Reading a nanobody's grip on a DUF433 domain, mutation by mutation

An arginine near the end of a helix is the landmark of this site: three residues of the starting binder gather around it, and glutamates and a few greasy side chains lie close by. The target is a DUF433 domain-containing protein from candidate division MSBL1, and the binder is a nanobody. Structures and binding outcomes here are all computed, not measured, and may be mistaken.

Target: MSEVKGKGSKIVKNEEVLGGKPRIEGTRIGVVDIVELYSELDYHPERIATELDLRIEQVFSALQYFYEHPNEIREEMKKRRNCSKNG
Starting nanobody: QVQLVESGGGLVQAGGTLKLSCAASGSISSFNIMAWYRQAPGKQRELVASILASGITVYADSVKGRFTISKDNAENTLYLRMNSLKPEDTAVYYCKAISPFININLDYWGQGTQVTVSS

Predicted structure:
Amino acid sequence: MSEVKGKGSKIVKNEEVLGGKPRIEGTRIGVVDIVELYSELDYHPERIATELDLRIEQVFSALQYFYEHPNEIREEMKKRRNCSKNG
Amino acid sequence: QVQLVESGGGLVQAGGTLKLSCAASGSISSFNIMAWYRQAPGKQRELVASILASGITVYADSVKGRFTISKDNAENTLYLRMNSLKPEDTAVYYCKAISPFININLDYWGQGTQVTVSS
């Protein structure tokens, strides 16, 4: 069996990385990070790629994951808000 | 309702340093994103630096290596440390806090603090 690693644009989940949250393979960059930059800060995908040292296809894979699993990502964003509440 | 109040602006010589603070009067835990923007006279407001809940920071090209964004959740305060200031950095600096809900306008802005860099 060959080990599948370094495809570069896949979205993966591993419990030991980001608590199993969806992320870009080979990085610690979560789908939520991409969605927040794109949707909330209005960063163009090429700018996100440059700023985070990603290939453009990695950024689009994260956005595609969001559009395919919007409730999962929205719930993750809500949890981040609650966990960061520290007045 | 959260109020954001910026401080730390002022007049400084080129090459100098300033540290801006943005104090929140309510809970900042409802925000996934906090950011600094600036607006120079006659120009559009532009994003300077942002910090995500994950700790990821992003900077405008014009300030990379000179500015550092950070936050202190216990003090409900966002910071911008500004080194090697240039006259081109002269602007009103605004703090912004962003709710993570897509396509809704839940942005909170401070009133701004003036930074003036003399040559």

Numbering simply counts along each chain. The landmark is target Arg81, which meets the binder's Asn32, Pro100 and Phe101. Nearby, binder Ile33 and Ile98 lie on target Glu40 and Leu41, while binder Leu52 covers Asp33 and Leu37. At the edge, binder Lys64 pairs with target Glu51. Each mutant below is built on the working design, meaning the best so far, and replaces it only if predicted to bind better.

Does p.Ser29Met + p.Val58Leu confer improved recognition of the target? No, predicted recognition worsens a great deal, and the working design stays. Ser29, in CDR1, makes a backbone hydrogen bond to target Ser84 and touches Lys85; Val58, in CDR2, sits against Leu37, Tyr43 and Glu51. The model finds no reliable placement for the mutant. Methionine's extra bulk may be awkward at the first position, but the pair cannot be separated.

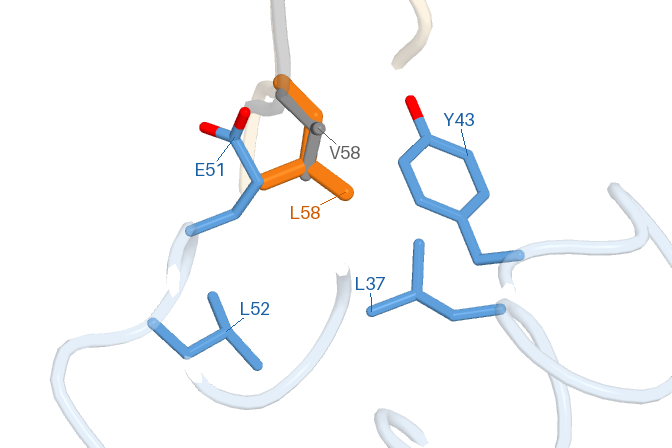
Close-up of p.Val58Leu, old side chain gray and new one orange, beside target Leu37, Tyr43 and Glu51 in blue. In every panel, a dashed line is a polar contact in that particular model; some don't hold up in repeat predictions, and the text doesn't count them.

Predict the direction in which p.Phe31Asp + p.Asn32Asp shifts affinity for the target. Neither direction; predicted affinity is about unchanged, and the pair is not carried forward. In CDR1, Phe31 hardly meets the target, but Asn32 hydrogen-bonds to Glu36 and to the backbone of Met77 and Arg81. Asp32 loses those bonds, while binder Ala53 gains a backbone one to Glu36. Perhaps the acids' attraction to the nearby arginines offsets some of the loss.

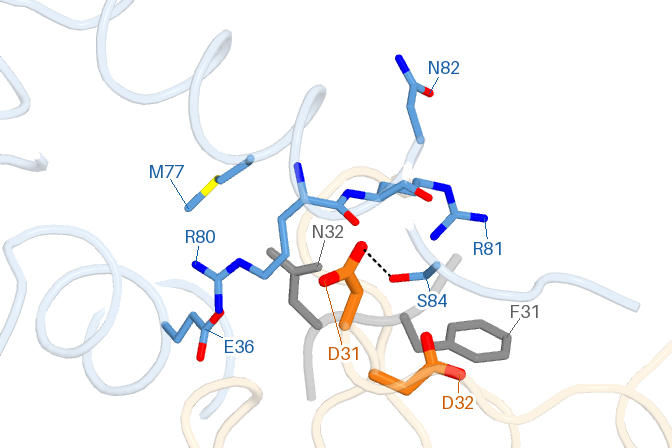
Close-up of p.Phe31Asp + p.Asn32Asp, with target Glu36, Met77, Arg80 and Arg81 among the residues drawn.

For binding to the target, is the p.Tyr59Lys variant an upgrade or a downgrade? A downgrade, and a large one by prediction; Tyr59 stays. This CDR2 residue gives a backbone hydrogen bond to target Arg47, and the lysine mutant has no dependable modelled pose. Since any residue has a backbone, the known contact does not explain so large a drop.

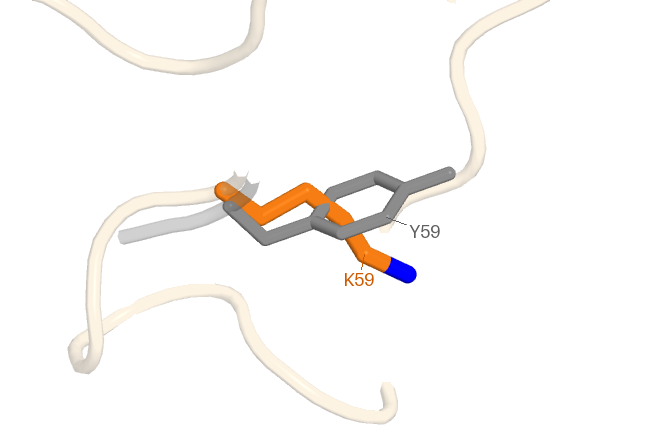
Close-up of p.Tyr59Lys, where no target residue is near enough to be drawn.

If the binder carried p.Ser54Asn + p.Ile98Phe, would its binding to the target get stronger? No, it is predicted to weaken, so neither mutation is kept. Ser54, in CDR2, hydrogen-bonds to target Asp33 and Arg80; Ile98, in CDR3, rests on Glu40 and Leu41. The mutant's new contacts cannot be read with confidence. Both replacements are larger, so crowding is a possible cause, at either position or both.

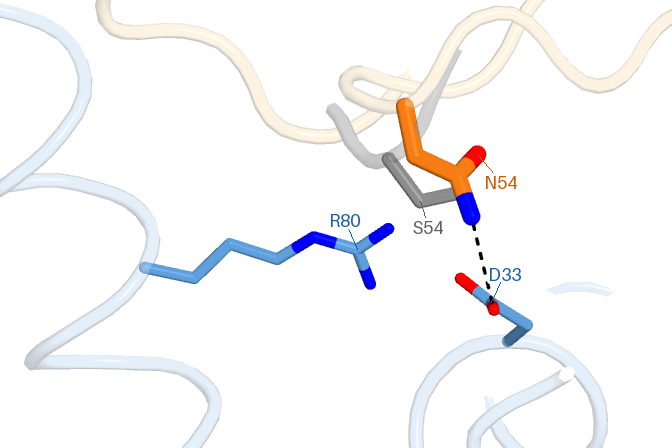
Close-up of p.Ser54Asn beside target Asp33 and Arg80.

quick q: does p.Leu52Ala + p.Tyr59Lys make the binder bind the target better? No, it is predicted to bind far worse, and the working design is unchanged. Leu52, in CDR2, covers target Asp33 and Leu37, and alanine would offer much less greasy surface. Still, p.Tyr59Lys alone already brought a large predicted loss, so alanine's share is unknown.

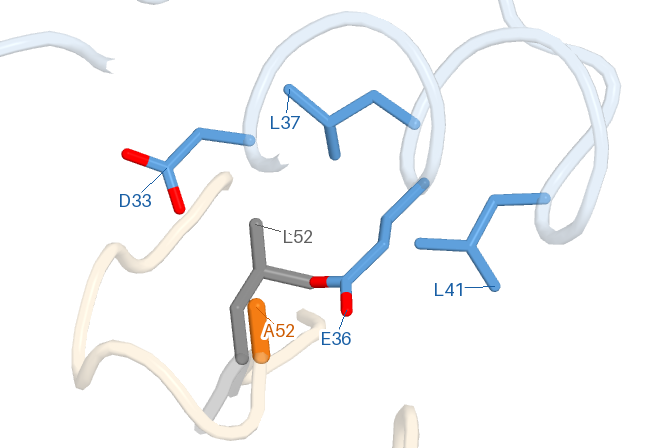
Close-up of p.Leu52Ala, with target Asp33, Glu36, Leu37 and Leu41 drawn.

Does p.Pro100Val strengthen the binding of the binder to the target? Yes, predicted binding strengthens, and Val100 joins the working design. In CDR3, Pro100 touched target Met77 and Arg81. Val100 keeps Met77, adds Glu40 and makes a backbone hydrogen bond to Arg81. Binder Leu47 also reaches Leu41, though Asn32 loses its bond to the Arg81 backbone. Valine is less rigid than proline, which may let the loop settle closer.

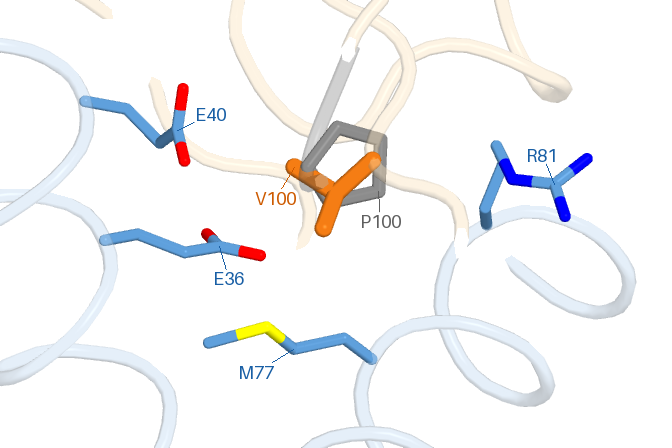
Close-up of p.Pro100Val beside target Glu36, Glu40, Met77 and Arg81.

Does p.Gly55Ala + p.Tyr59Trp + p.Ser99Pro confer improved recognition of the target? No, predicted recognition is far worse, and none of the three is kept. Gly55 has no steady target contact, Tyr59 offers its backbone to Arg47, and Ser99, in CDR3, lies against Arg81. The mutant's pose is too uncertain to interpret. Alanine and proline both limit backbone freedom, a possible factor, but no single mutation can be blamed.

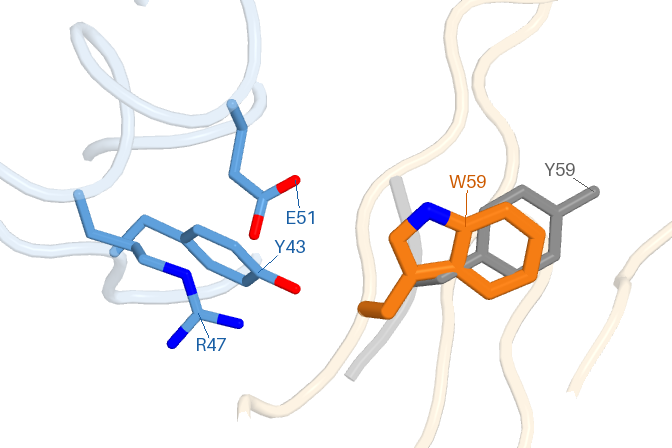
Close-up of p.Tyr59Trp, with target Tyr43, Arg47 and Glu51 drawn.

Predict the direction in which p.Ile33Arg + p.Tyr59Gln shifts affinity for the target. Downward; predicted affinity drops sharply, and both original residues stay. Ile33, in CDR1, nestles against target Glu36, Glu40 and Leu41. Arginine might attract the two glutamates, yet it would put a charge beside Leu41, which may cost more than it gains. With Tyr59 changed too, and no trustworthy pose, that remains a guess.

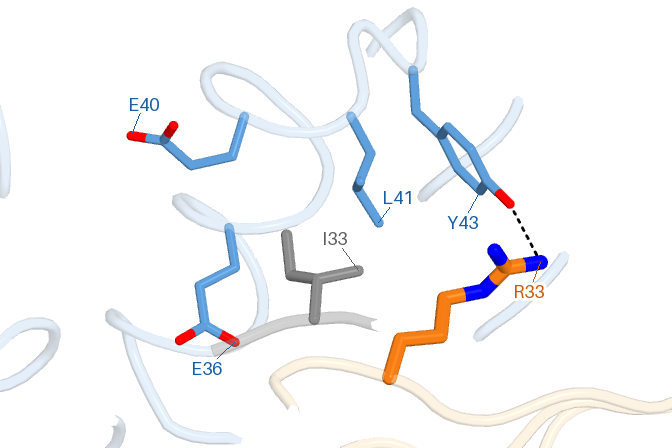
Close-up of p.Ile33Arg among target Glu36, Glu40, Leu41 and Tyr43.

For binding to the target, is the p.Leu52Lys + p.Ala53Glu + p.Ser99Asp variant an upgrade or a downgrade? A downgrade, predicted to be large, so the working design stands. The charges look well matched on paper: Leu52 lies by target Asp33, Ala53 by Arg80 and Ser99 by Arg81. But Leu52 also covers Leu37, where a charged lysine is a poor substitute. That may contribute, though the trio hides each one's effect and the mutant lacks a clear pose.

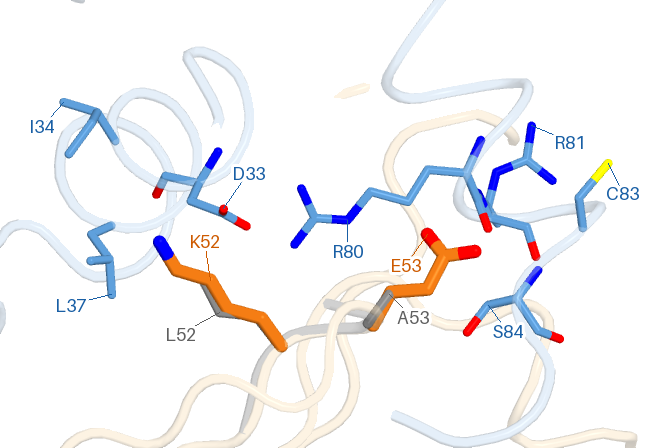
Close-up of p.Leu52Lys + p.Ala53Glu, laid onto the earlier design's pose, with target Asp33, Leu37, Arg80 and Arg81 among the residues drawn.

If the binder carried p.Ser29Ile + p.Ser54Arg + p.Ile56Tyr, would its binding to the target get stronger? No, it is predicted to weaken greatly, and all three are dropped. Ser29 now only grazes the target, Ser54 hydrogen-bonds to Asp33 and Arg80, and Ile56, in CDR2, touches target Asp33 and Leu52. An arginine at 54 would bring positive charge toward Arg80, a plausible source of repulsion. The uncertain pose leaves this untested.

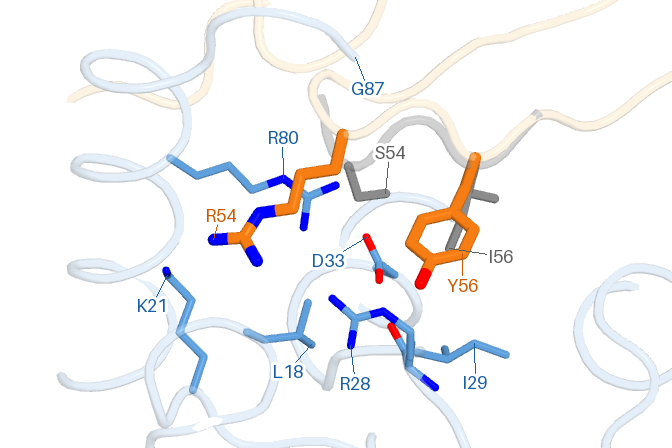
Close-up of p.Ser54Arg + p.Ile56Tyr, laid onto the earlier design's pose, with target Asp33 and Arg80 among the residues drawn.

quick q: does p.Ser30Thr + p.Ile33Gln + p.Tyr59Arg make the binder bind the target better? No, predicted binding is much worse, and nothing is carried forward. Ser30, in CDR1, barely meets Arg81, so its contacts offer little explanation. Glutamine at 33 would set a polar group where isoleucine meets Leu41, a possible cost, but Tyr59 changes as well and the model commits to no pose.

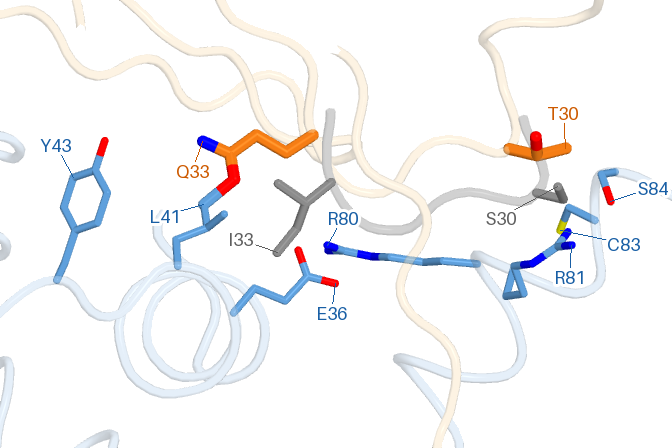
Close-up of p.Ser30Thr + p.Ile33Gln, with target Glu36, Leu41, Arg80 and Arg81 among the residues drawn.

Does p.Ala53Ser strengthen the binding of the binder to the target? Yes, predicted binding strengthens, and Ser53 is carried forward. Ala53, in CDR2, only rested on target Arg80. Ser53 keeps that contact and adds side-chain hydrogen bonds to Glu36 and Arg80, plus a backbone one to Glu36. Asn32 gives up its own bond to Glu36. A small hydroxyl that can serve both charged neighbors probably accounts for the gain.

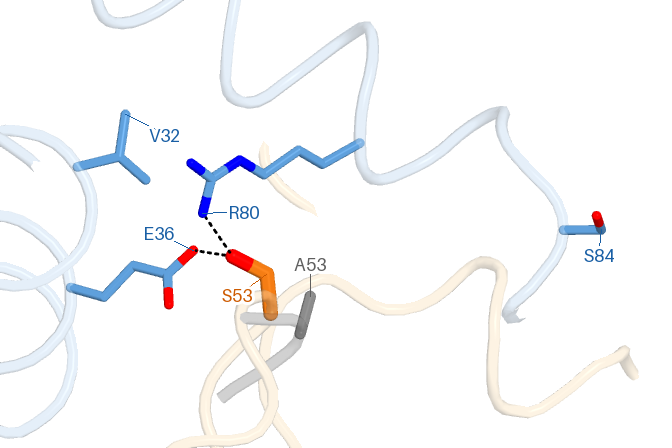
Close-up of p.Ala53Ser beside target Val32, Glu36, Arg80 and Ser84.

Does p.Ser30Trp + p.Val58Leu confer improved recognition of the target? Yes, predicted recognition improves, and both mutations enter the working design. Trp30 makes only glancing contact with Arg81 and Ser84, much as Ser30 did with its neighbors. Leu58 keeps Val58's contacts with Tyr43 and Glu51 and adds Leu37. The longer greasy side chain may therefore help, but the pair was not split.

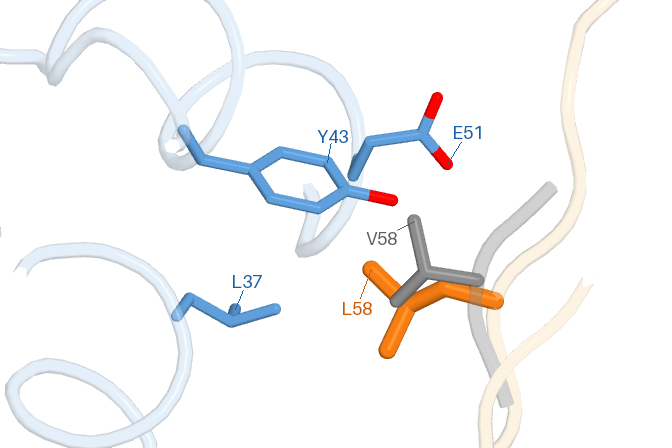
Close-up of p.Val58Leu beside target Leu37, Tyr43 and Glu51.

Predict the direction in which p.Trp30Ser + p.Ile102Leu + p.Asn105Ser shifts affinity for the target. Upward; predicted affinity rises, and all three are adopted, returning position 30 to serine. Ser30 now hydrogen-bonds to the Arg81 backbone. In CDR3, Leu102 keeps Ile102's contacts with Glu75 and Lys78 and adds Arg74, including a backbone hydrogen bond, while Ser105 retains Asn105's bond to Glu40. The gain may come from this wider CDR3 contact, but the three cannot be ranked.

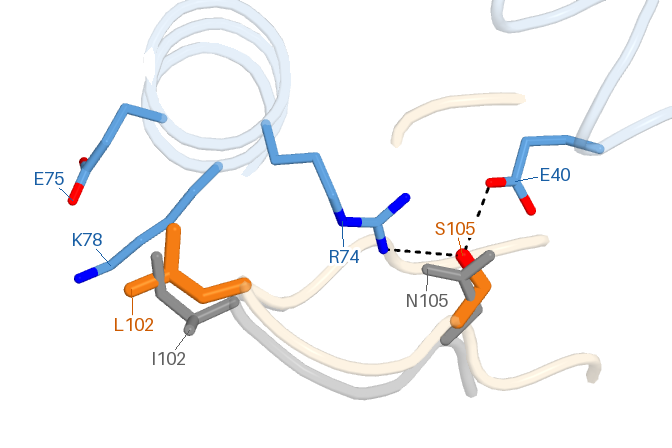
Close-up of p.Ile102Leu + p.Asn105Ser, with target Glu40, Arg74, Glu75 and Lys78 drawn.

For binding to the target, is the p.Ser53Ala + p.Ile104Asn variant an upgrade or a downgrade? A downgrade by prediction, so Ser53 and Ile104 remain. Ala53 still touches Arg80 but loses the hydrogen bonds to Glu36 and Arg80. Asn104, in CDR3, gains a backbone bond to Arg74, and Asn32 regains one to Glu36. Those gains apparently do not make up for the lost serine, although position 104 may also matter.

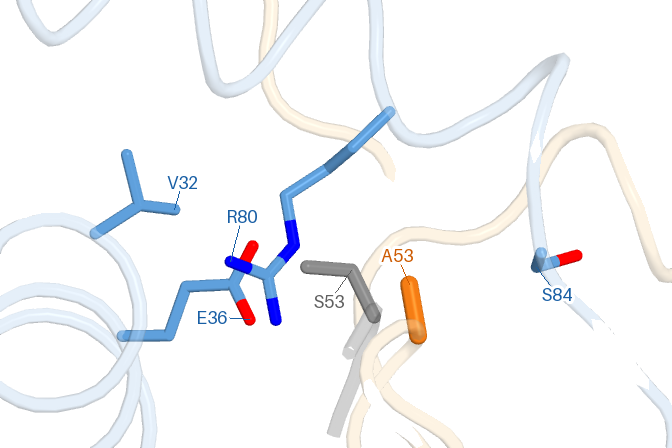
Close-up of p.Ser53Ala beside target Val32, Glu36, Arg80 and Ser84.

If the binder carried p.Ser30Tyr + p.Ile33Arg + p.Leu52Tyr, would its binding to the target get stronger? No, it is predicted to weaken greatly, and the working design holds. The mutant puts at risk Ser30's bond to the Arg81 backbone, Ile33's contact with Leu41 and Leu52's with Leu37. Charge or polarity beside those leucines may hurt, but without a credible pose the blame cannot be divided.

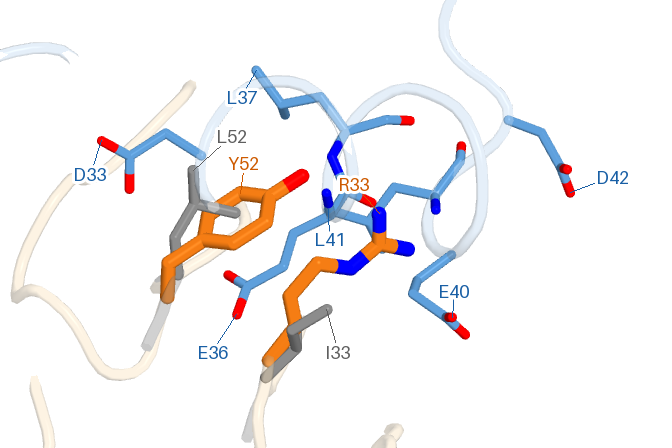
Close-up of p.Ile33Arg + p.Leu52Tyr, laid onto the earlier design's pose, with target Asp33, Glu36, Leu37 and Leu41 among the residues drawn.

quick q: does p.Leu52Phe make the binder bind the target better? No, it is predicted to bind far worse, and Leu52 stays. Here the mutation stands alone. Phenylalanine is greasy too, so greasiness is not enough beside Asp33 and Leu37; its bulkier ring may not fit. The model gives no confident view of the new contacts.

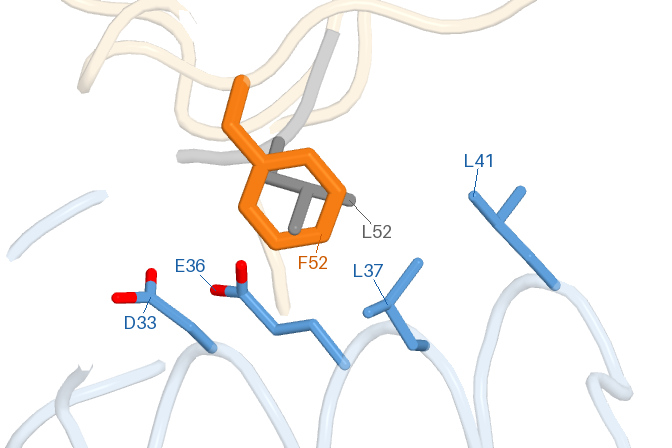
Close-up of p.Leu52Phe beside target Asp33, Glu36, Leu37 and Leu41.

Does p.Ser54Leu strengthen the binding of the binder to the target? No, predicted binding gets much weaker, and Ser54 is retained. Leu54 actually touches more of the target, namely Lys21, Val32, Asp33 and Arg80, but the serine's hydrogen bond to Asp33 is gone. Ser53 also loses its side-chain bond to Arg80. A greasy side chain cannot replace a polar one among charged neighbors, a likely reason for the loss.

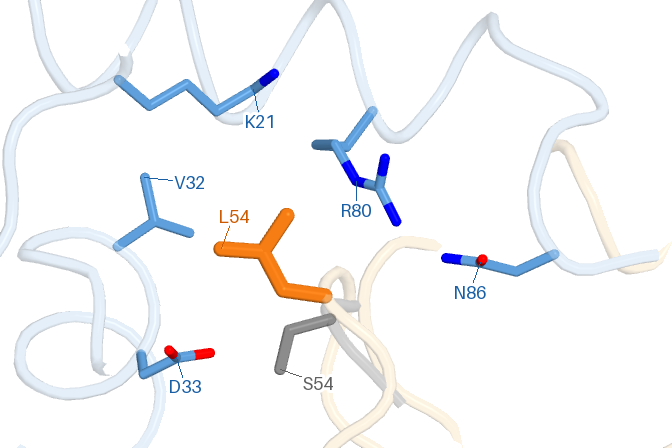
Close-up of p.Ser54Leu, with target Lys21, Val32, Asp33 and Arg80 among the residues drawn.

The best design overall is therefore the one adopted with Leu102 and Ser105. It differs from the start by p.Ala53Ser, p.Val58Leu, p.Pro100Val, p.Ile102Leu and p.Asn105Ser, and its predicted binding is far better.

Final nanobody: QVQLVESGGGLVQAGGTLKLSCAASGSISSFNIMAWYRQAPGKQRELVASILSSGITLYADSVKGRFTISKDNAENTLYLRMNSLKPEDTAVYYCKAISVFLNISLDYWGQGTQVTVSS

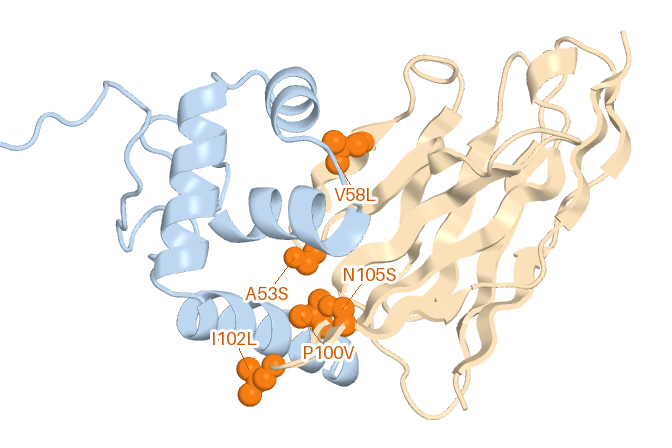
The whole final complex, target pale blue and binder pale orange, with the side chains that differ from the start as orange spheres.

What does this target want from a binder? The predictions favor a greasy core with small polar groups beside it. Leucine at 52 is the clearest need: phenylalanine alone fails, and alanine, lysine and tyrosine fail in company. Isoleucine at 33 looks similar, though arginine and glutamine there were never tried alone. Leucine at 58 offers greasy reach to Leu37, but it sat in one losing pair as well as a winning one.

Around Glu36, Asp33 and Arg80, the predictions favor serine at 53 and 54. At 54, leucine alone is costly, and asparagine and arginine appear only in losing combinations. In CDR3, valine at 100 is favored over proline, while Leu102 and Ser105 earn only shared credit. Tyr59 is best left alone: lysine fails by itself, for reasons the contacts do not show. Above all, avoid adding bulk or charge just because a neighbor seems to invite it.